# Mutating a minibinder against a Streptomycetaceae permease

The target was a permease from Streptomycetaceae, possibly a single domain of the full protein.

Target sequence: MTAYAVPRTVPLMTSPHGDSPPHEPADVVVRCRDNPSVGVRFRDRFRDDQDSARYTVEAWAPGLTARVDEVVAWFTDPDLAPFLESLAADYRGWRGERRWRTDNRDLAVSAVFRSGGHVGLTWTLRPWRNAAGGWGASVTTWLEAGEQMSALAAGIRHFLTASPGCRG

The site spanned several strands and neighbouring loops, with acidic, basic and aromatic side chains. The starting minibinder had 74 residues.

Starting sequence: ELKELTSEEIENYVDEEELEEIEEKAEKELKKIKNKKNPYKKVTVWVKFKGKIFAIKFISSKEGIKLMRYGILQ

The predicted pose of the binder on its target:
Amino acid sequence: MTAYAVPRTVPLMTSPHGDSPPHEPADVVVRCRDNPSVGVRFRDRFRDDQDSARYTVEAWAPGLTARVDEVVAWFTDPDLAPFLESLAADYRGWRGERRWRTDNRDLAVSAVFRSGGHVGLTWTLRPWRNAAGGWGASVTTWLEAGEQMSALAAGIRHFLTASPGCRG
Amino acid sequence: ELKELTSEEIENYVDEEELEEIEEKAEKELKKIKNKKNPYKKVTVWVKFKGKIFAIKFISSKEGIKLMRYGILQ
Repeated sequence: MTAYAVPRTVPLMTSPHGDSPPHEPADVVVRCRDNPSVGVRFRDRFRDDQDSARYTVEAWAPGLTARVDEVVAWFTDPDLAPFLESLAADYRGWRGERRWRTDNRDLAVSAVFRSGGHVGLTWTLRPWRNAAGGWGASVTTWLEAGEQMSALAAGIRHFLTASPGCRG
Repeated sequence: ELKELTSEEIENYVDEEELEEIEEKAEKELKKIKNKKNPYKKVTVWVKFKGKIFAIKFISSKEGIKLMRYGILQ
């Protein structure tokens, strides 16, 4: 149980001690097994309106830090969560590459399965189109199939859907 | 009637290059709308392509206005 998502509360380092809403979900941090200097963090989720929330994704690796703000998730269809849940369910493996992305492609993930029960998740961050001088960045986090993938999927589902309306 | 589409669903209608073309057309139309008063939190731009009418929804963010969702008129 080495590289998986662990929910945690976001530190309020820059805020004048105003309380966070009591239902704000903890961050989800994904670290590459065998290389903890590579990872991804989901944080700063807030409700956009009745049907959606927005969140921040950060990625890091030696020589790289990247951030995309206000990635949109829908409360009734938080489609990153079902994607990760399907990967976790396939703990025996799959062939080729499985992909998911947001509509505007500001966040994407690609998943491969390697022998020995290793899942490679390549996270791509790309702020929606900047007509000049745009950027994109990718990092790969390796996890163990089975419980680590299940924990990530559950952490992301909680992060995306843990709001006052998520009781049933 | 307008049906909202996920990124997977819109790929049933167009390939990636075609989708980028639709998005570029929508952005050009969006610029015309942004020059008016109150160009604001959510804007839908309609794009005709291959005999279908797509809806491209944009939303304001701290990074500016950005694509949020696809749809199709059925």

All structures and outcomes were computed, so each mutation's effect was a prediction, not a measurement. Every step mutated the best binder so far, the incumbent, and was compared with it.

## Step 1: I59K and E63N

This pair was predicted to be advantageous and became the incumbent. In binder strand 3, I59 had rested against target R54, whereas K59 formed salt bridges with target D48 and D49, despite lying near R54's positive charge. In the following loop, E63 had sat beside the like-charged target D69, and N63 hydrogen-bonded to it instead. Either improved charge match could have helped.

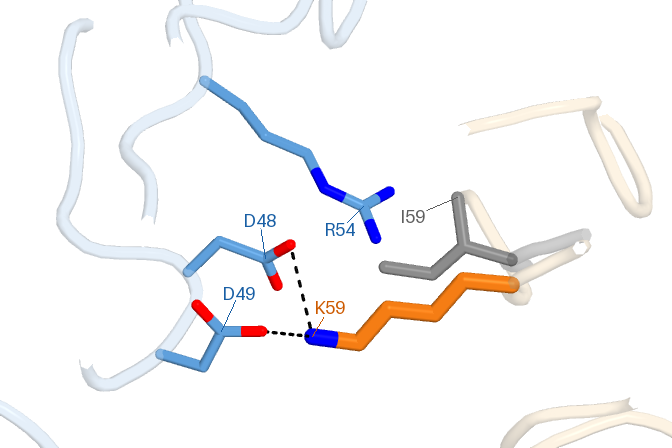
I59K with target D48, D49 and R54, old binder laid onto the new pose (old side chain gray, new orange, target residues blue). Only one of the repeated predictions is pictured each time, with dashes for its possible hydrogen bonds; the text counts only contacts that most of the models share.

## Step 2: F58L and L67I

The prediction for these mutations was severely damaging. F58 in strand 3 and L67 in strand 4 had both leaned on target W128, and L67 also met target D103 and N104. No reliable binding pose emerged. Losing the aromatic ring or moving the leucine's branch point may have spoiled the fit.

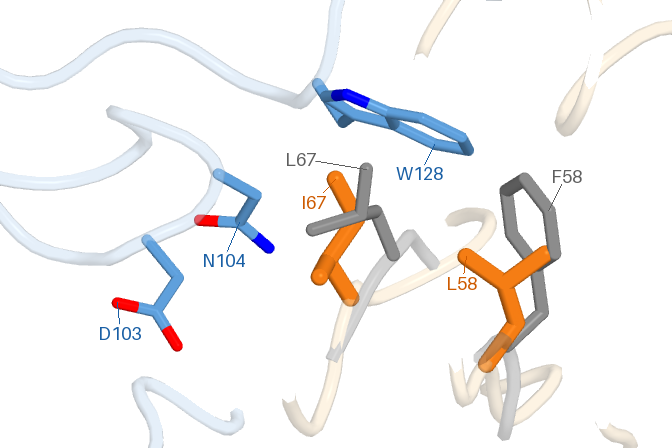
L67I and F58L with target D103, N104 and W128.

## Step 3: K48R and L67D

These were predicted to be severely damaging, and the binder could not be placed with confidence. K48 in strand 2 had only grazed the target's N-terminus. L67D seemed the likelier cause, since it put a negative charge where leucine had met target W128 and the acidic D103.

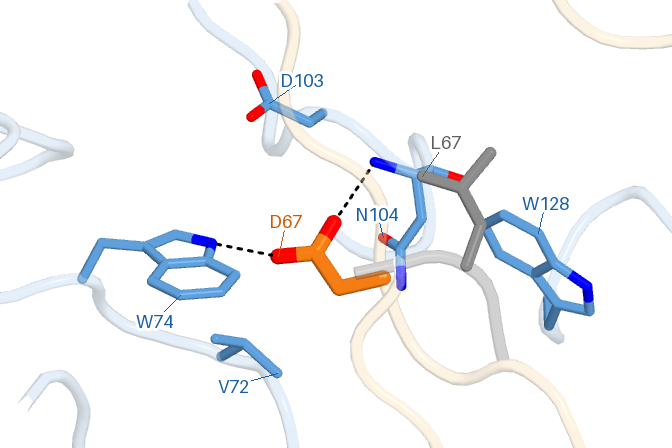
L67D with target V72, W74, D103, N104 and W128.

## Step 4: V47R and S61Y

The combination was predicted to be damaging. In strand 2, V47 had touched target A3, but R47 found no stable partner. In strand 3, S61 had lain against target E70, while the bulkier Y61 reached target D48 and R54. The pose shifted, and the new contacts evidently did not compensate.

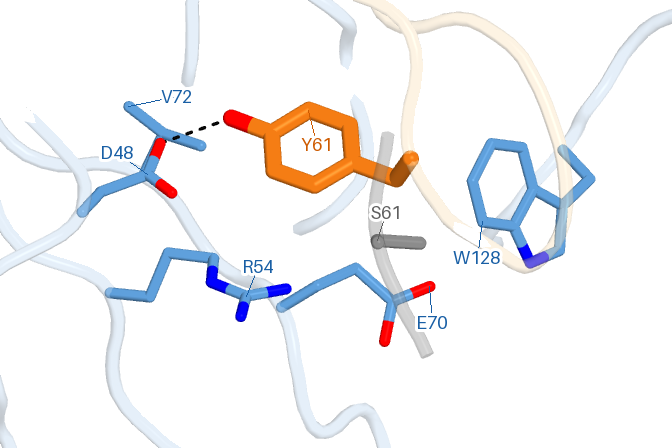
S61Y with target D48, R54, E70, V72 and W128.

## Step 5: V45W and K62H

Together these were predicted to be severely damaging, leaving no dependable pose. V45 in strand 2 had contacted target A5, and loop residue K62 had lain along target D69 and E70. Tryptophan may have been too large, or histidine a poorer partner for those acids.

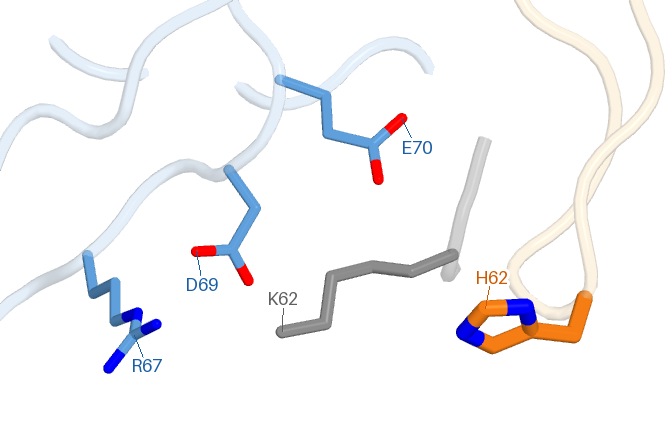
K62H with target R67, D69 and E70, the variant laid onto the earlier pose.

## Step 6: E23S and R69S

The two serines were predicted to be severely damaging. E23 in helix 2 had paired with target R105 and touched W128, and S23 kept neither contact. R69 in strand 4 had lain on target W74 and formed salt bridges with D77 and D103, whereas S69 hardly reached the surface. Both positions lost charge and length, so either could have been responsible.

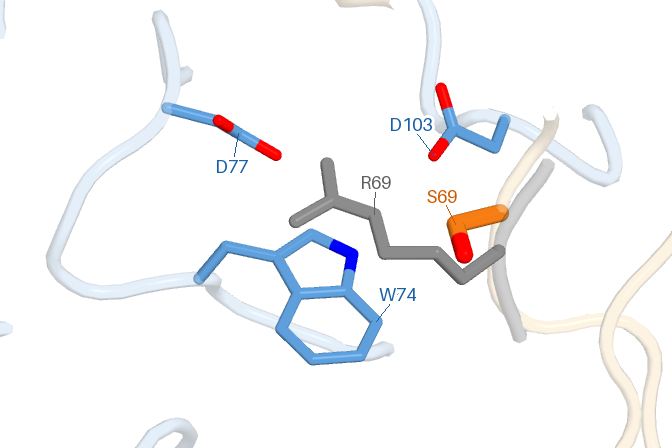
R69S with target W74, D77 and D103.

## Step 7: L67I and M68A

This strand 4 pair was predicted to be severely damaging. I67 kept the leucine's backbone hydrogen bond to target N104 and its contact with W128, but lost D103. A68 kept a backbone bond to target W74 while giving up methionine's packing against V72 and W74. The pose shifted, and this step alone could not separate the two effects.

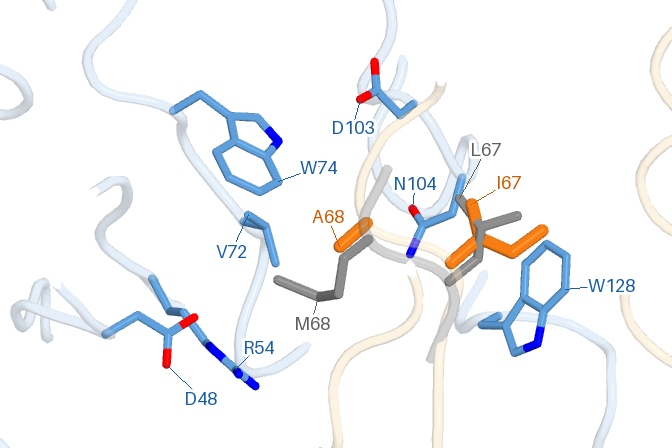
L67I and M68A with target V72, W74, D103, N104 and W128.

## Step 8: E23D and M68L

These mutations were predicted to be tolerated, with essentially no change, so the incumbent stayed. Like the glutamate, D23 paired with target R105 and touched W128. L68 still met target W74, though it lost V72 and the backbone bond as the pose shifted. Preserving the acid and the hydrophobe apparently sufficed.

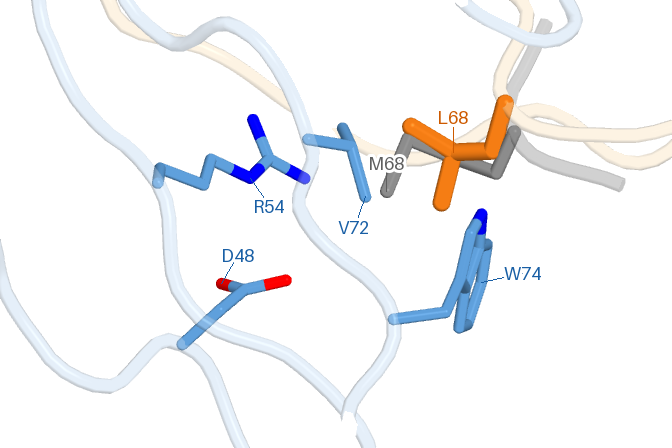
M68L with target D48, R54, V72 and W74.

## Step 9: S7L and E29K

The prediction here was advantageous, and both mutations were carried forward. In helix 1, S7 had contacted only target D103. L7 kept the backbone bond to it and added target R101 and R105, whose long side chains offer nonpolar surface. In helix 2, K29 gave up the glutamate's contacts with target A3 and Y4. The pose shifted, and binder E11 paired with target R101. Leucine's wider contact was a plausible but unisolated cause.

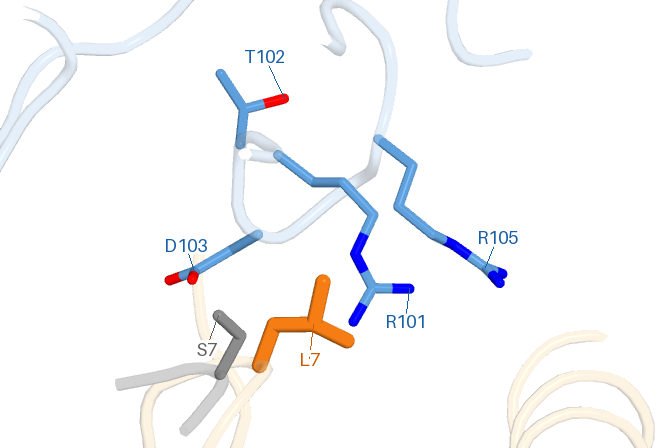
S7L with target R101, T102, D103 and R105.

## Step 10: E16P and F58H

This variant was predicted to be severely damaging. Neither E16 nor P16 held a steady target contact, and H58 still touched target W128, so the contacts explained little. Proline may have strained helix 2, or the more polar histidine may have suited tryptophan less than phenylalanine did.

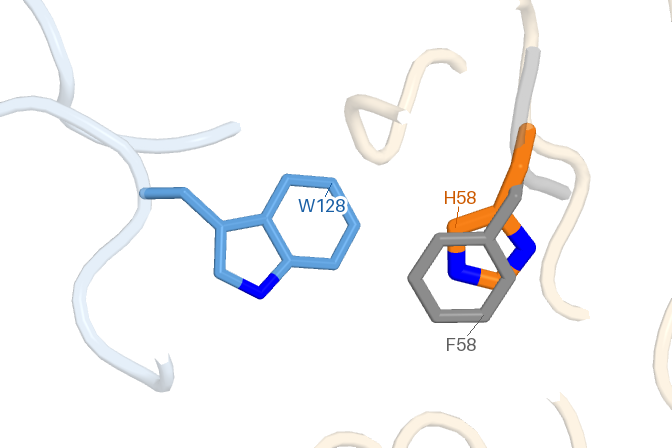
F58H with target W128.

## Step 11: K66H and Y70H

Two histidines in strand 4 were predicted to be damaging. K66 had formed a salt bridge with target D106, hydrogen-bonded to the backbone of D69 and E70, and touched W128. H66 kept only W128, while H70, like the tyrosine, still bonded to target D103. The shorter, mostly neutral histidine probably could not replace lysine's network.

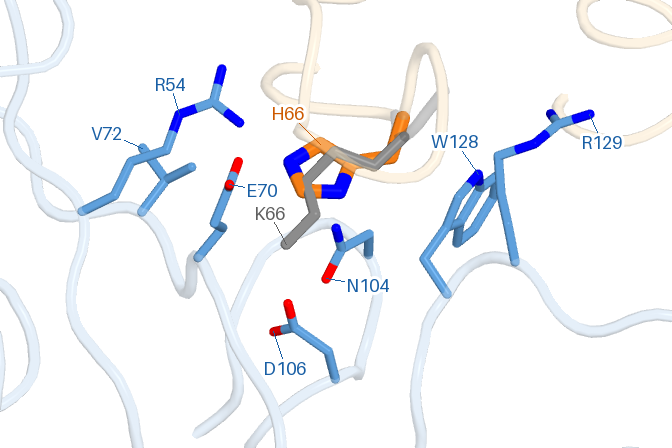
K66H with target E70, D106 and W128.

## Step 12: L30E and L67Y

These were predicted to be severely damaging. L30 in helix 2 had merely brushed target N130, and E30 had no lasting contact. Y67 reached the backbone of target D69 and E70, but lost W128 and the backbone bond to N104. Binder L7 also lost target R105, suggesting a wider disturbance.

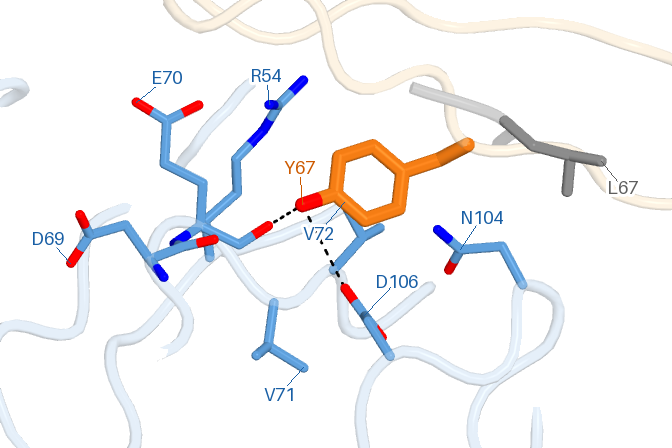
L67Y with target D69, E70, V72 and N104.

## Step 13: T6I and L67F

The outcome predicted for this pair was severely damaging. I6, just before helix 1, settled against target D77, which threonine had only skimmed. F67 still touched target N104 and W128 but lost the backbone bond to N104, and binder E11 lost target R101. Hydrophobicity alone seemed insufficient at position 67.

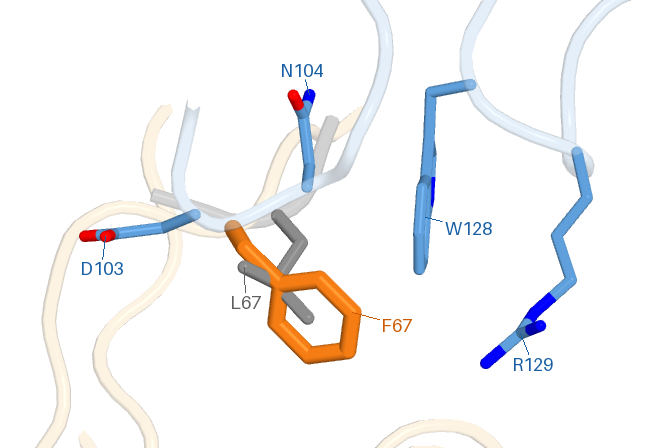
L67F with target D103, N104, W128 and R129.

## Step 14: L7D and K59I

These mutations were predicted to be damaging. D7 traded leucine's packing and backbone bond for salt bridges with target R101, R105 and R129. I59 touched target R54 and V72 but could not pair with D48 and D49. The pose shifted, and binder E11 and E23 lost their salt bridges to target R101 and R105, so D7 may simply have taken over their partners.

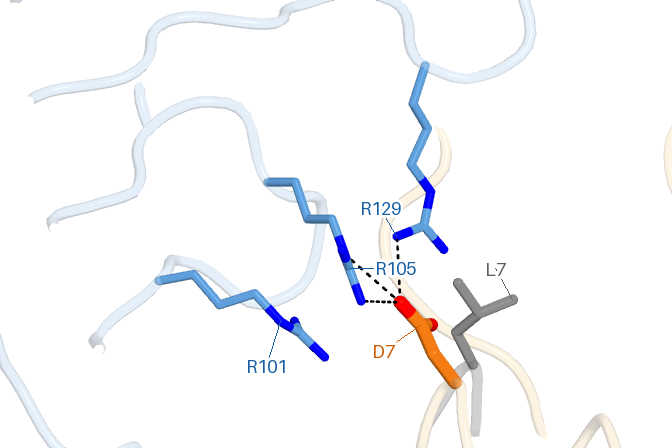
L7D with target R101, R105 and R129, old binder laid onto the new pose.

## Step 15: L67I and R69K

Though chemically conservative, this pair was predicted to be severely damaging. I67 stayed against target N104 and W128 but lacked the backbone bond to N104. K69 scarcely reached target W74 and D103, losing the arginine's salt bridges. Strand 4 seemed less well seated, through either mutation or both.

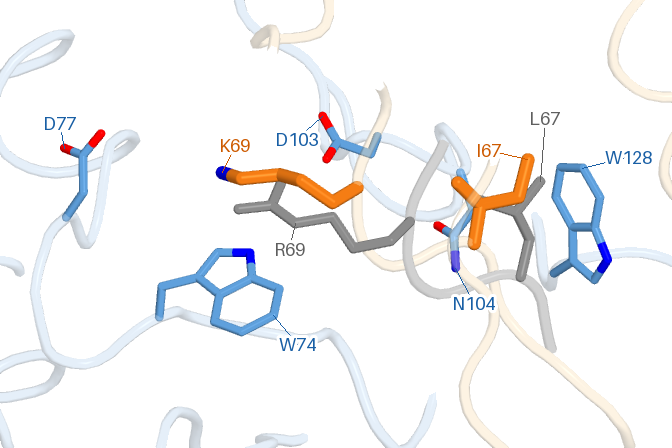
L67I and R69K with target W74, D77, D103, N104 and W128.

## Step 16: M68A and R69K

This combination was predicted to be advantageous and replaced the incumbent. A68 shed methionine's contacts with target R54, V72 and W74 but kept the backbone bond to W74. K69 retained the arginine's contacts with target W74, D77 and D103. Binder K59 gained target S52 and W74, perhaps using the space methionine had left. Each mutation had fared badly alongside L67I, which implicated the isoleucine in steps 7 and 15.

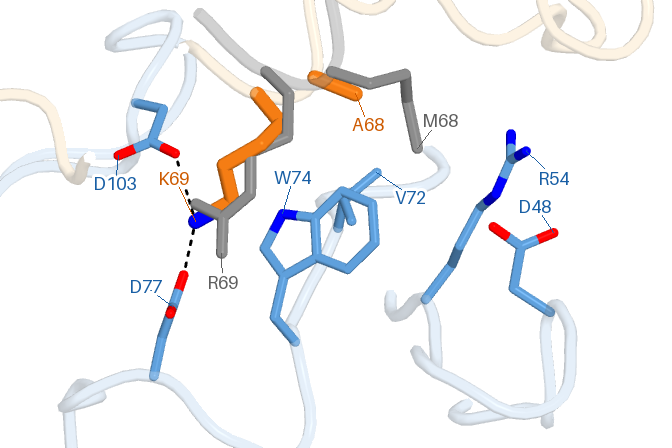
R69K and M68A with target R54, V72, W74, D77 and D103.

## Step 17: E20D and S61T

The pair was predicted to be damaging. D20 in helix 2 gained a salt bridge with target R129 where glutamate had no steady partner, and T61 touched target E70 as serine had. However, binder E23 and E27 both lost target W128, which may have outweighed the gain.

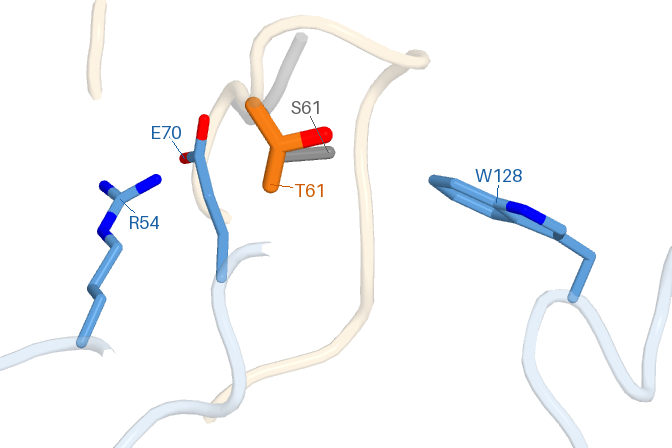
S61T with target R54, E70 and W128.

## The final design

The best design came from step 16 and carried S7L, E29K, I59K, E63N, M68A and R69K. It was predicted to be far better than the start, with a confidently modelled interface.

Final sequence: ELKELTLEEIENYVDEEELEEIEEKAEKKLKKIKNKKNPYKKVTVWVKFKGKIFAIKFKSSKNGIKLAKYGILQ

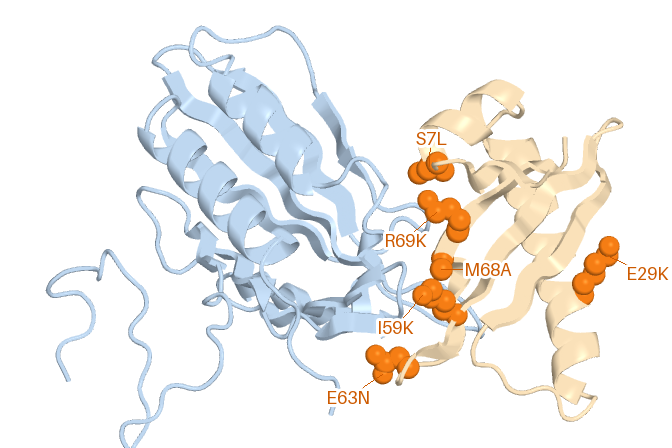
The final complex, target pale blue and binder pale orange, with side chains differing from the start as orange spheres.

## What the predictions favored

Binder strand 4 carried much of the interface. The predictions favored leucine at 67, against target N104 and W128, and every variant replacing it with isoleucine, aspartate, tyrosine or phenylalanine fared far worse. They favored long, positive side chains at 66 for target D106 and at 69 for target W74, D77 and D103. Position 68 needed no bulk, as alanine kept the backbone bond to target W74.

Elsewhere, they favored lysine at 59 for target D48 and D49, leucine at 7 against target R101 and R105, and acids at 11 and 23 to pair with those arginines. Phenylalanine at 58 and the small serine at 61 were best retained. Since mutations came in pairs, these preferences remained inferences. The predictions argued against shortening charged contacts to serine or histidine, and against gaining salt bridges at the expense of packing on target W128.